Scientist: The target is a DUF1573 domain-containing protein from Flavobacteriaceae: MKTYISIIIFMLAGLGTITAQNAAKFEFKAEVIDYGDIQKGSDGTQIFTFKNIGDSPLIIENVYSSCGCTVPTWTKSAVAPGKSGEIKVKYDTDIVGPIRRTITIYSNADESPKAIKIKGRVMEPIN

The starting design is an antibody Fv: VH: EVQLQQSGPELVKPGASVKISCKASGYTFTDYYMNWMKQSPEKSLEWIGEIQVANEGVTDNQKFKAKATLTVDKSSSTAYMQLKSLTSEDSAVYYCARNSFAYWGQGTSVTVSS VL: DIVLTQSPASLAVSLGQRATISCRASESVIHYGDIELQWYQQKPGQPPKVLIYADLGLNSGVPARFSGSGSGTDFSLNIHPVEEDDIAMYFCQQSKEHPQTFGGGTKLEIK

Computed backbone of the complex, before any changes:
């Protein structure tokens, strides 16, 4: 009977019923990806790869994109300890100008929300 | 060319429901989100919500949660908003817009007349 | 909800002069260092058109006489020089958090 209450509190409050060694934990290859200078209308897809370096399965609950300029998709299944997952982002390259956006990841990991970023610039077509 | 074509004007009685369509063309419909806005006669804009087309997940403004239902038909590349239990306060122009808001539909006028 | 207050509600400017429209947010619209405020133009009988993303990116086809500035809670849209084609309503909008919200609008007229 004690497990139900502990699970709810863990999801809401992060009570000490779960040790730090039992938490899921992100390790990203890069937390910032730079598009550089790209042309309007080009493929705005970038992939953030991460490893679960924690002791519990990692579950991504949701991914929020600031301003709606970026469409995220992500590994939906639990990522076992030691295994890898992905978060794909598609920037709307019909928006000319600087790229500077934060993607916010909600999960059961030790750090939630977790922020990752894209940067760059979409160039106006020449002529 | 990206286009969002909305359904035509609606004149309805209080208590009725309407379903506004927004047909998308010129891009891959499932790659983007669709947003809906209300513009009242005083010209204020209000965000109603968005639907993640690929997974059909909805995030809505709590103010409109009981009023508006957002859906999509992927096979026809069409987004829908159903407004129910209409009152005179629902008389407005309603817009769909692709995420980032670079592209908007032409608007659908809804007039609720007693 | 983040309330956006625009001023003035109405503005009359001579052709060729500068128009400045203010947008003040009830709380910061900075999200992890990113500005989450946009500017729109709406002409009568038309949908709104995005002019400026607050990262200072003009939408494609928007004239360079439009510019945005500001940070935190205080933002401005500048139009210089004002042309007859600029007669419209102008709105700011925040995308930092849900629900997304719009300012009340500013009507620009030529005097």
């Amino acid at each position: 009977m004690k497990t139900y209450i502990s699970i709810i509190i863990f999801m809401l409050a992060g009570l000490g019923t779960i040790t730090a060694q039992n938490a899921a934990k992100f390790e990203f290859k890069a937390e910032v990806i730079d598009y550089g200078d790209i042309q309007k209308g080009s493929d705005g897809t970038q992939i953030f790869t991460f490893k679960n370096i924690g002791d519990s399965p990692l579950i991504i609950e949701n991914v929020y994109s600031s301003c709606g300029c970026t469409v995220p998709t992500w590994t939906k299944s639990a990522v076992a300890p030691g295994k890898s997952g992905e978060i794909k982002v598609k920037y709307d390259t019909d928006i000319v100008g600087p790229i500077r956006r934060t993607i916010t990841i909600y999960s059961n990991a030790d750090e939630s929300p977790k922020a990752i970023k894209i940067k760059g610039r979409v160039m106006e077509p020449i002529n | 060319e990206v286009q969002l074509q909305q359904s035509g004007p609606e004149l309805v009685k209080p208590g009725a429901s309407v379903k506004i369509s927004c047909k998308a063309s010129g891009y891959t419909f499932t790659d983007y989100y669709m947003n809906w806005m209300k513009q009242s006669p005083e010209k204020s804009l209000e965000w109603i919500g968005e639907i993640q087309v690929a997974n059909e997940g909805v995030t809505d403004n709590q103010k409109f949660k009981a009023k508006a239902t957002l859906t999509v038909d992927k096979s026809s590349s069409t987004a829908y908003m159903q407004l129910k239990s209409l009152t005179s306060e629902d008389s407005a122009v309603y817009y769909c817009a692709r995420n980032s808001f670079a592209y908007w539909g032409q608007g659908t006028s809804v007039t609720v007349s007693s | 909800d983040i309330v956006l207050t625009q001023s003035p509600a109405s503005l009359a400017v001579s052709l060729g002069q500068r128009a400045t429209i203010s947008c003040r947010a009830s709380e910061s619209v900075i999200h992890y260092g990113d500005i989450e405020l946009q500017w729109y133009q709406q002409k009568p009988g038309q949908p709104p058109k995005v002019l400026i993303y607050a990262d200072l990116g003009l939408n494609s086809g928007v004239p360079a006489r439009f510019s945005g500035s500001g940070s935190g809670t205080d933002f401005s849209l500048n139009i210089h020089p004002v042309e007859e084609d600029d007669i419209a309503m102008y709105f700011c909008q925040q995308s930092k958090e849900h629900p997304q919200t719009f300012g009340g609008g500013t009507k620009l007229e030529i005097k």

How does it sit?

Colleague: Structures and outcomes here are all computed, not measured. H: and L: mark the heavy and light chains, each numbered sequentially; unprefixed residues are the target's. CDR-H3 meets G68, C69 and the acidic D92 and D94. CDR-L1 reaches T102 and the basic R100 and K117, while CDR-L3 lies against Y64.

Scientist: H:R98 forms salt bridges with D92 and D94, H:N99 hydrogen-bonds to G68, and the H:R98-bearing loop's neighbour, CDR-L3, bonds to Y64 through L:K96's backbone. What is the net effect of H:R98K, H:N99M and L:K96L?

Colleague: A predicted loss in binding. The salt bridges and Y64 bond survive, but methionine gives up the G68 bond, and hydrogen bonds to D94 and C67 disappear elsewhere. Its broader packing apparently cannot compensate.

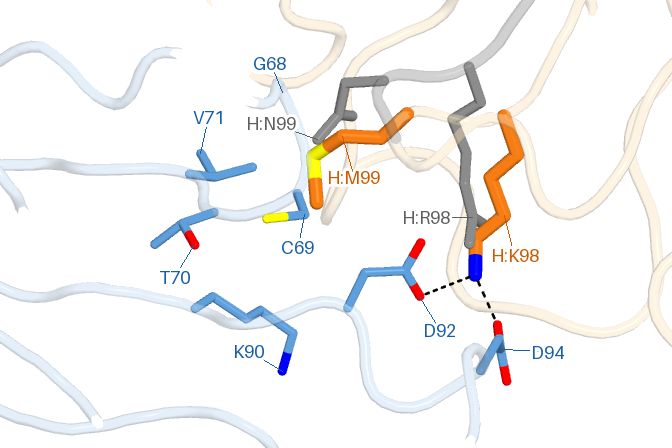
H:N99M and H:R98K near G68, D92 and D94, with old side chains gray, new ones orange and target residues blue. Only one of the repeated predictions is pictured each time, with dashes for its possible hydrogen bonds; the text counts only contacts that most of the models share.

Scientist: H:D31 touches K90, while H:S100 hydrogen-bonds to G68 and D92. What happens with H:D31H and H:S100Y?

Colleague: Binding likely drops sharply. No reliable pose emerges, so crowding by tyrosine is only a guess.

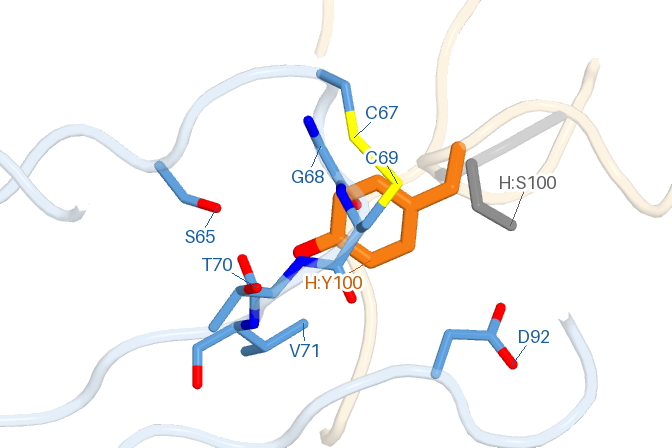
H:S100Y laid onto the earlier design's pose, near G68, C69 and D92.

Scientist: L:G57 grazes P98. How does L:G57L look?

Colleague: Unremarkable, with predicted binding about unchanged, so it isn't kept. Leucine rests against P98, but lost heavy-chain bonds to G68 may offset gains there and around V71.

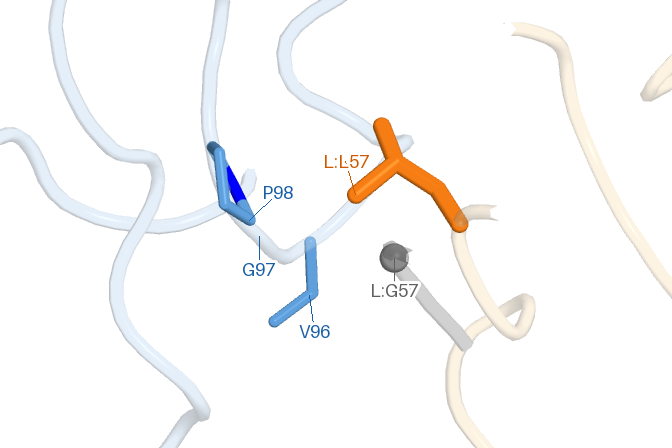
L:G57L beside V96, G97 and P98.

Scientist: L:S95 touches C67, and its backbone bonds to Y64. Does L:S95R raise binding?

Colleague: No, it is predicted to lower it. Arginine adds a hydrogen bond to C67, but L:E36 loses its own, and H:S100 loses its bond to G68. The long side chain may displace its neighbours.

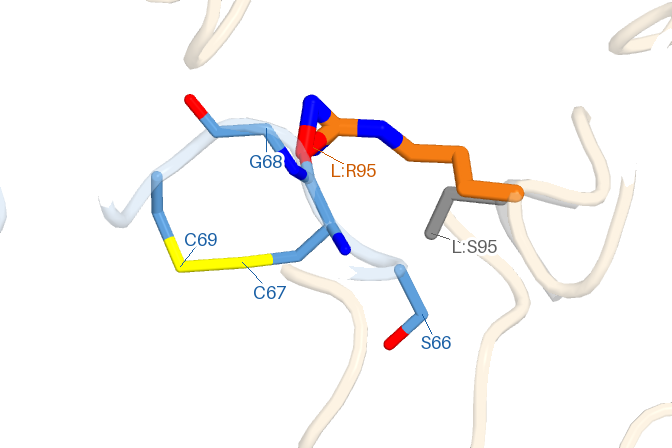
L:S95R near S66, C67 and G68.

Scientist: L:Y32 lies against T102 and A115, L:Q38 skims C67, and L:S60 hydrogen-bonds to E124. Are L:Y32E, L:Q38V and L:S60D bad news?

Colleague: Yes, modelled binding suffers. Aspartate trades the E124 bond for a salt bridge with K40, and CDR-H3's bonds to G68 vanish. No single edit can be blamed.

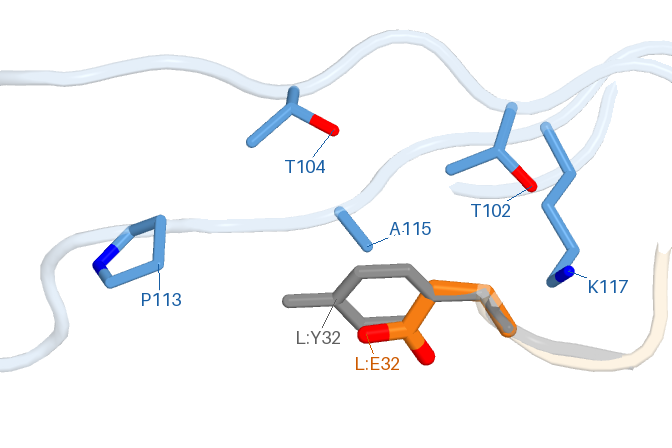
L:Y32E near T102, A115 and K117.

Scientist: L:E36 hydrogen-bonds to S66 and C67, with L:Q38 nearby and H:D31 over at K90. What is the net effect of H:D31Q, L:E36Y and L:Q38Y?

Colleague: A large predicted loss, with no dependable pose. Two tyrosines may simply be too bulky beside C67.

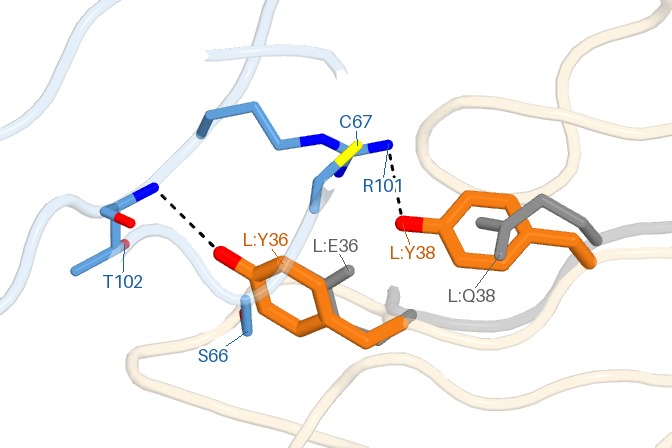
L:E36Y and L:Q38Y with S66, C67 and R101.

Scientist: H:Y32 contacts K90 and D92. L:D34 pairs with R100 and K117 and hydrogen-bonds to T102. What happens with H:Y32F and L:D34Y?

Colleague: Binding likely goes up, and this becomes the working design. Phenylalanine stays against D92, tyrosine lies along R100, R101 and K117, and L:H31 gains a bond to T102. Packing on those long side chains may replace the salt bridges, though either edit could supply the gain.

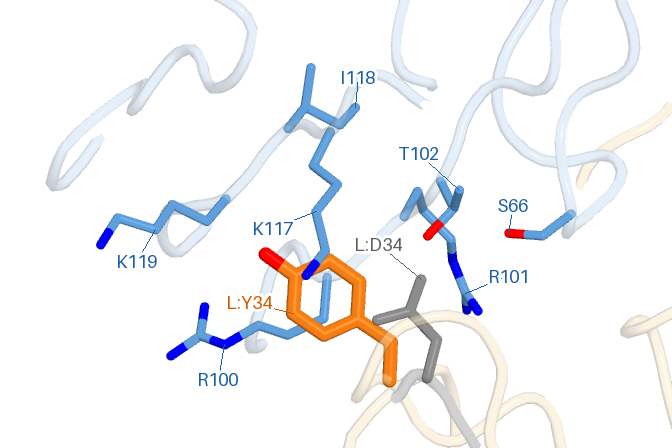
L:D34Y among R100, R101, T102 and K117.

Scientist: H:A102 hardly reaches I95. How does H:A102L look?

Colleague: Promising: predicted binding improves, and the edit is kept. Leucine settles against D94, H:D31 gains a salt bridge with K90, and light-chain hydrogen bonds form to R101 and C67. Filling spare room probably seats both chains better.

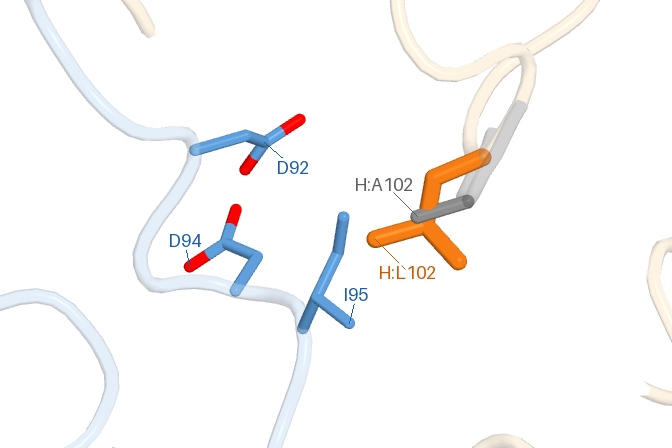
H:A102L beside D92, D94 and I95.

Scientist: H:L102 now touches D94, L:Y53 touches I95, and L:L56 spans P98, R100 and R101. Do H:L102K, L:Y53R and L:L56V raise binding?

Colleague: No, computed binding falls steeply. Lysine bonds to D94's backbone but sits near the likewise positive K40, while the shorter valine loses both arginines. Repulsion and lost packing plausibly combine.

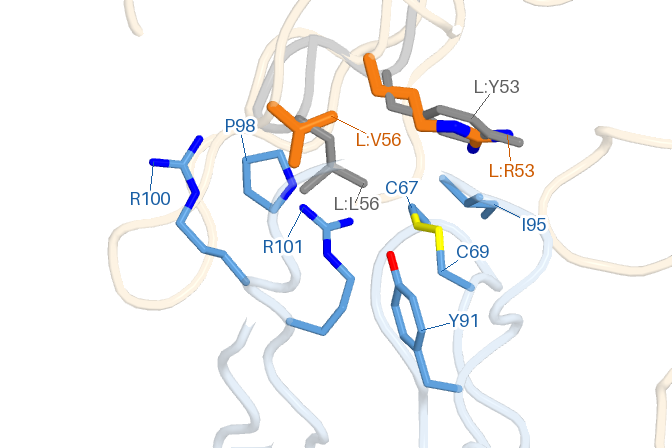
L:L56V and L:Y53R near I95, P98, R100 and R101.

Scientist: H:G57 has no lasting contact, H:S100 bonds to D92, and L:Y34 lies along R100, R101 and K117. Are H:G57K, H:S100G and L:Y34D bad news?

Colleague: No, good news: predicted binding rises, and all three enter the working design. Lysine reaches N62, and the restored aspartate regains T102 and K117. Glycine contacts little but may let its loop settle, since H:N99 gains T70 and H:F101 gains C67. L:D55 also pairs with R101. The credit cannot be divided.

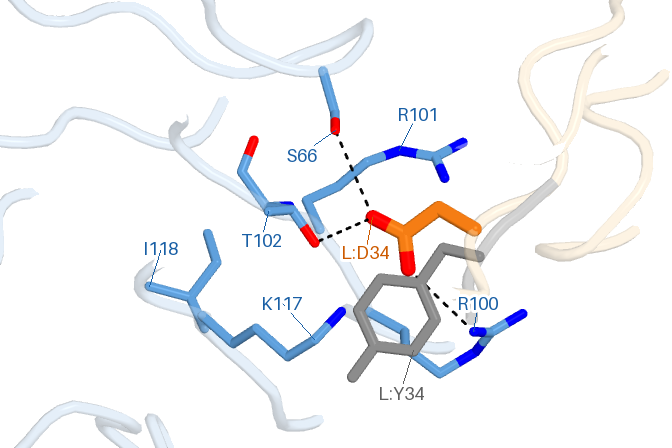
L:Y34D near R101, T102 and K117.

Scientist: H:Y33 hydrogen-bonds to V71's backbone, L:Y32 covers T102 and A115, and L:L56 meets P98 and R101. What is the net effect of H:Y33F, L:Y32F and L:L56P?

Colleague: A large expected loss. L:F32 keeps its contacts, but H:F33 lacks the hydroxyl for V71, and proline loses hold of the target. Those two edits are the likelier causes.

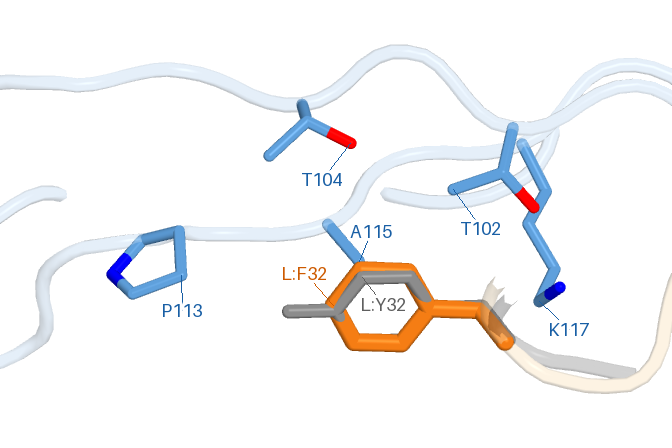
L:Y32F near T102, A115 and K117.

Scientist: H:G100 only brushes C67, G68 and I95. What happens with H:G100P?

Colleague: Binding likely plunges. Proline adds local packing, yet H:Y33 loses its V71 bond and H:K57 leaves N62. A stiffer loop may shift the heavy chain.

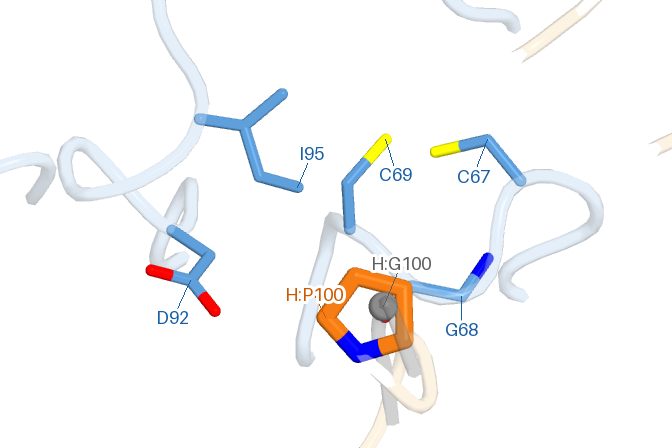
H:G100P among G68, C69, D92 and I95.

Scientist: L:D55 forms salt bridges with R100 and R101. How does L:D55Y look?

Colleague: Poor; predicted binding deteriorates. Tyrosine touches R100 but forfeits both bridges, suggesting that charge matters more than bulk here.

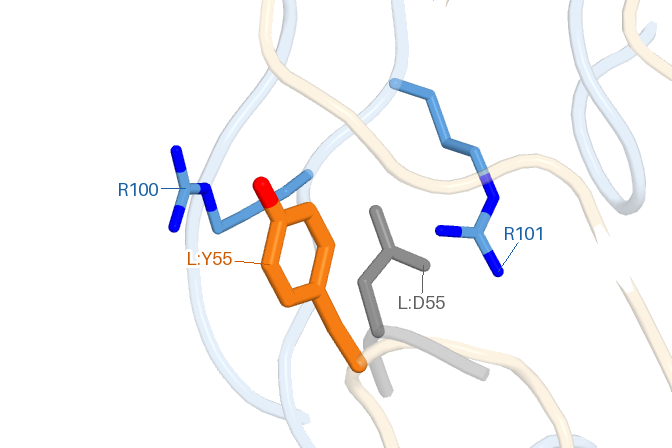
L:D55Y beside R100 and R101.

Scientist: H:K57 touches N62, while L:Y32 and L:D34 both engage T102 and K117. Do H:K57R, L:Y32K and L:D34F raise binding?

Colleague: No, they are expected to lower it. Arginine adds a hydrogen bond to N62, but both light-chain positions lose K117, and the A115 contact goes too. Making this loop more positive probably suits the basic patch poorly.

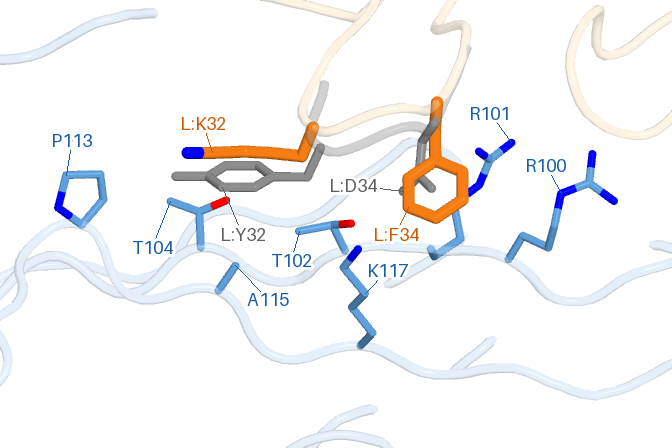
L:D34F and L:Y32K near R100, T102, A115 and K117.

Scientist: The framework residue L:Y53 rests against C67 and I95. Is L:Y53R alone bad news?

Colleague: Yes, modelled binding suffers. Arginine keeps I95 but loses C67, and L:D55 loses its bridge to R100. An aromatic ring seems better suited to this nonpolar spot.

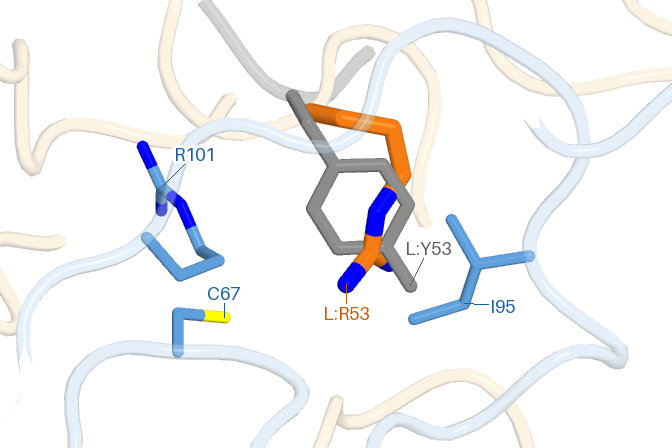
L:Y53R near C67, I95 and R101.

Scientist: H:G100 makes little contact, H:Y103 hydrogen-bonds to D94, and L:D55 pairs with R100 and R101. What is the net effect of H:G100Y, H:Y103W and L:D55L?

Colleague: A large predicted loss. Tyrosine bonds to S66 and tryptophan packs more widely, but the D94 bond and both salt bridges go. Lost polar pairing and crowding in CDR-H3 may each contribute.

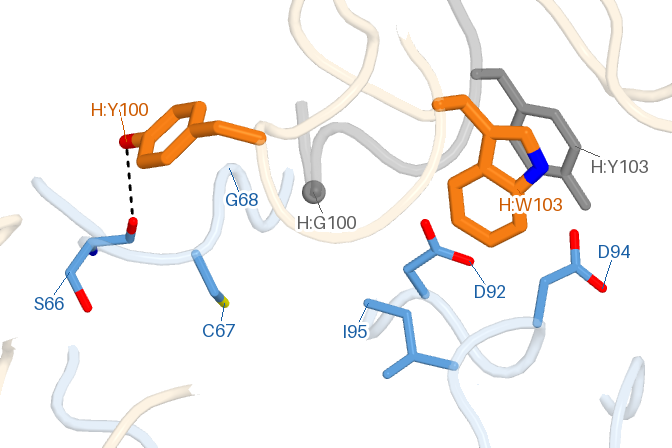
H:Y103W and H:G100Y near S66, D92, D94 and I95.

Scientist: L:S95 still bonds to Y64 through its backbone. What happens with L:S95M?

Colleague: Binding likely falls a long way. Methionine touches C67 but loses that bond, and heavy-chain contacts with T70, V71 and N62 are disrupted. As with arginine, size may be the trouble.

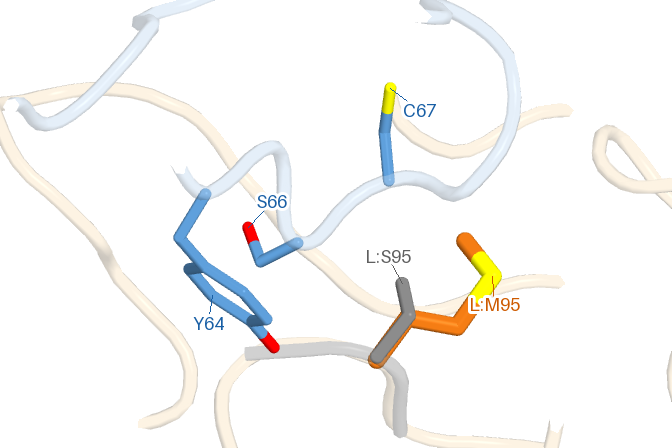
L:S95M near Y64, S66 and C67.

Scientist: Which design is best overall?

Colleague: The working design with H:Y32F, H:G57K, H:S100G and H:A102L, predicted to bind far better than the start: VH: EVQLQQSGPELVKPGASVKISCKASGYTFTDFYMNWMKQSPEKSLEWIGEIQVANEKVTDNQKFKAKATLTVDKSSSTAYMQLKSLTSEDSAVYYCARNGFLYWGQGTSVTVSS VL: DIVLTQSPASLAVSLGQRATISCRASESVIHYGDIELQWYQQKPGQPPKVLIYADLGLNSGVPARFSGSGSGTDFSLNIHPVEEDDIAMYFCQQSKEHPQTFGGGTKLEIK

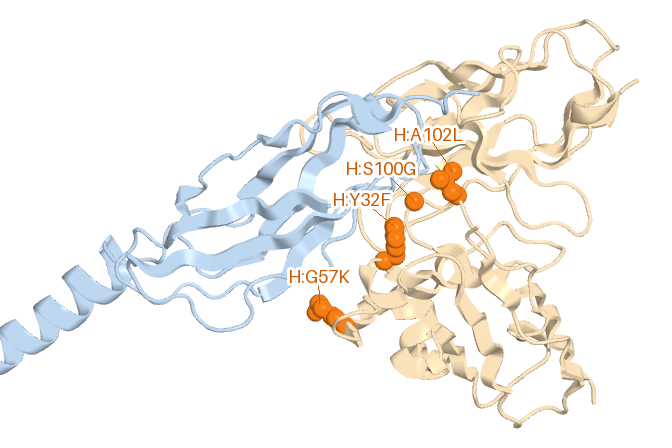
The whole final complex, target pale blue and binder pale orange, with side chains that differ from the start as orange spheres.

Scientist: What does this target want from a binder?

Colleague: The predictions favor complementary charges: H:R98 facing D92 and D94, and L:D55 facing R100 and R101. L:D34 pairs with K117, though tyrosine there also appears in an improved design. They favor leucine at H:102, the only gain traced to a single edit, and an aromatic ring at L:53 against C67 and I95. Evidence from combined edits also supports keeping leucine at L:56 and the hydrogen-bonding side chains of H:Y33, H:Y103 and L:E36.

Beside the target's Y64 to C69 stretch, they favor small residues: glycine or serine at H:100 and serine at L:95. They disfavor bulk at those positions, proline at H:100, arginine at L:53 and removing the charge at L:55. A new local contact can come at the price of others across the interface.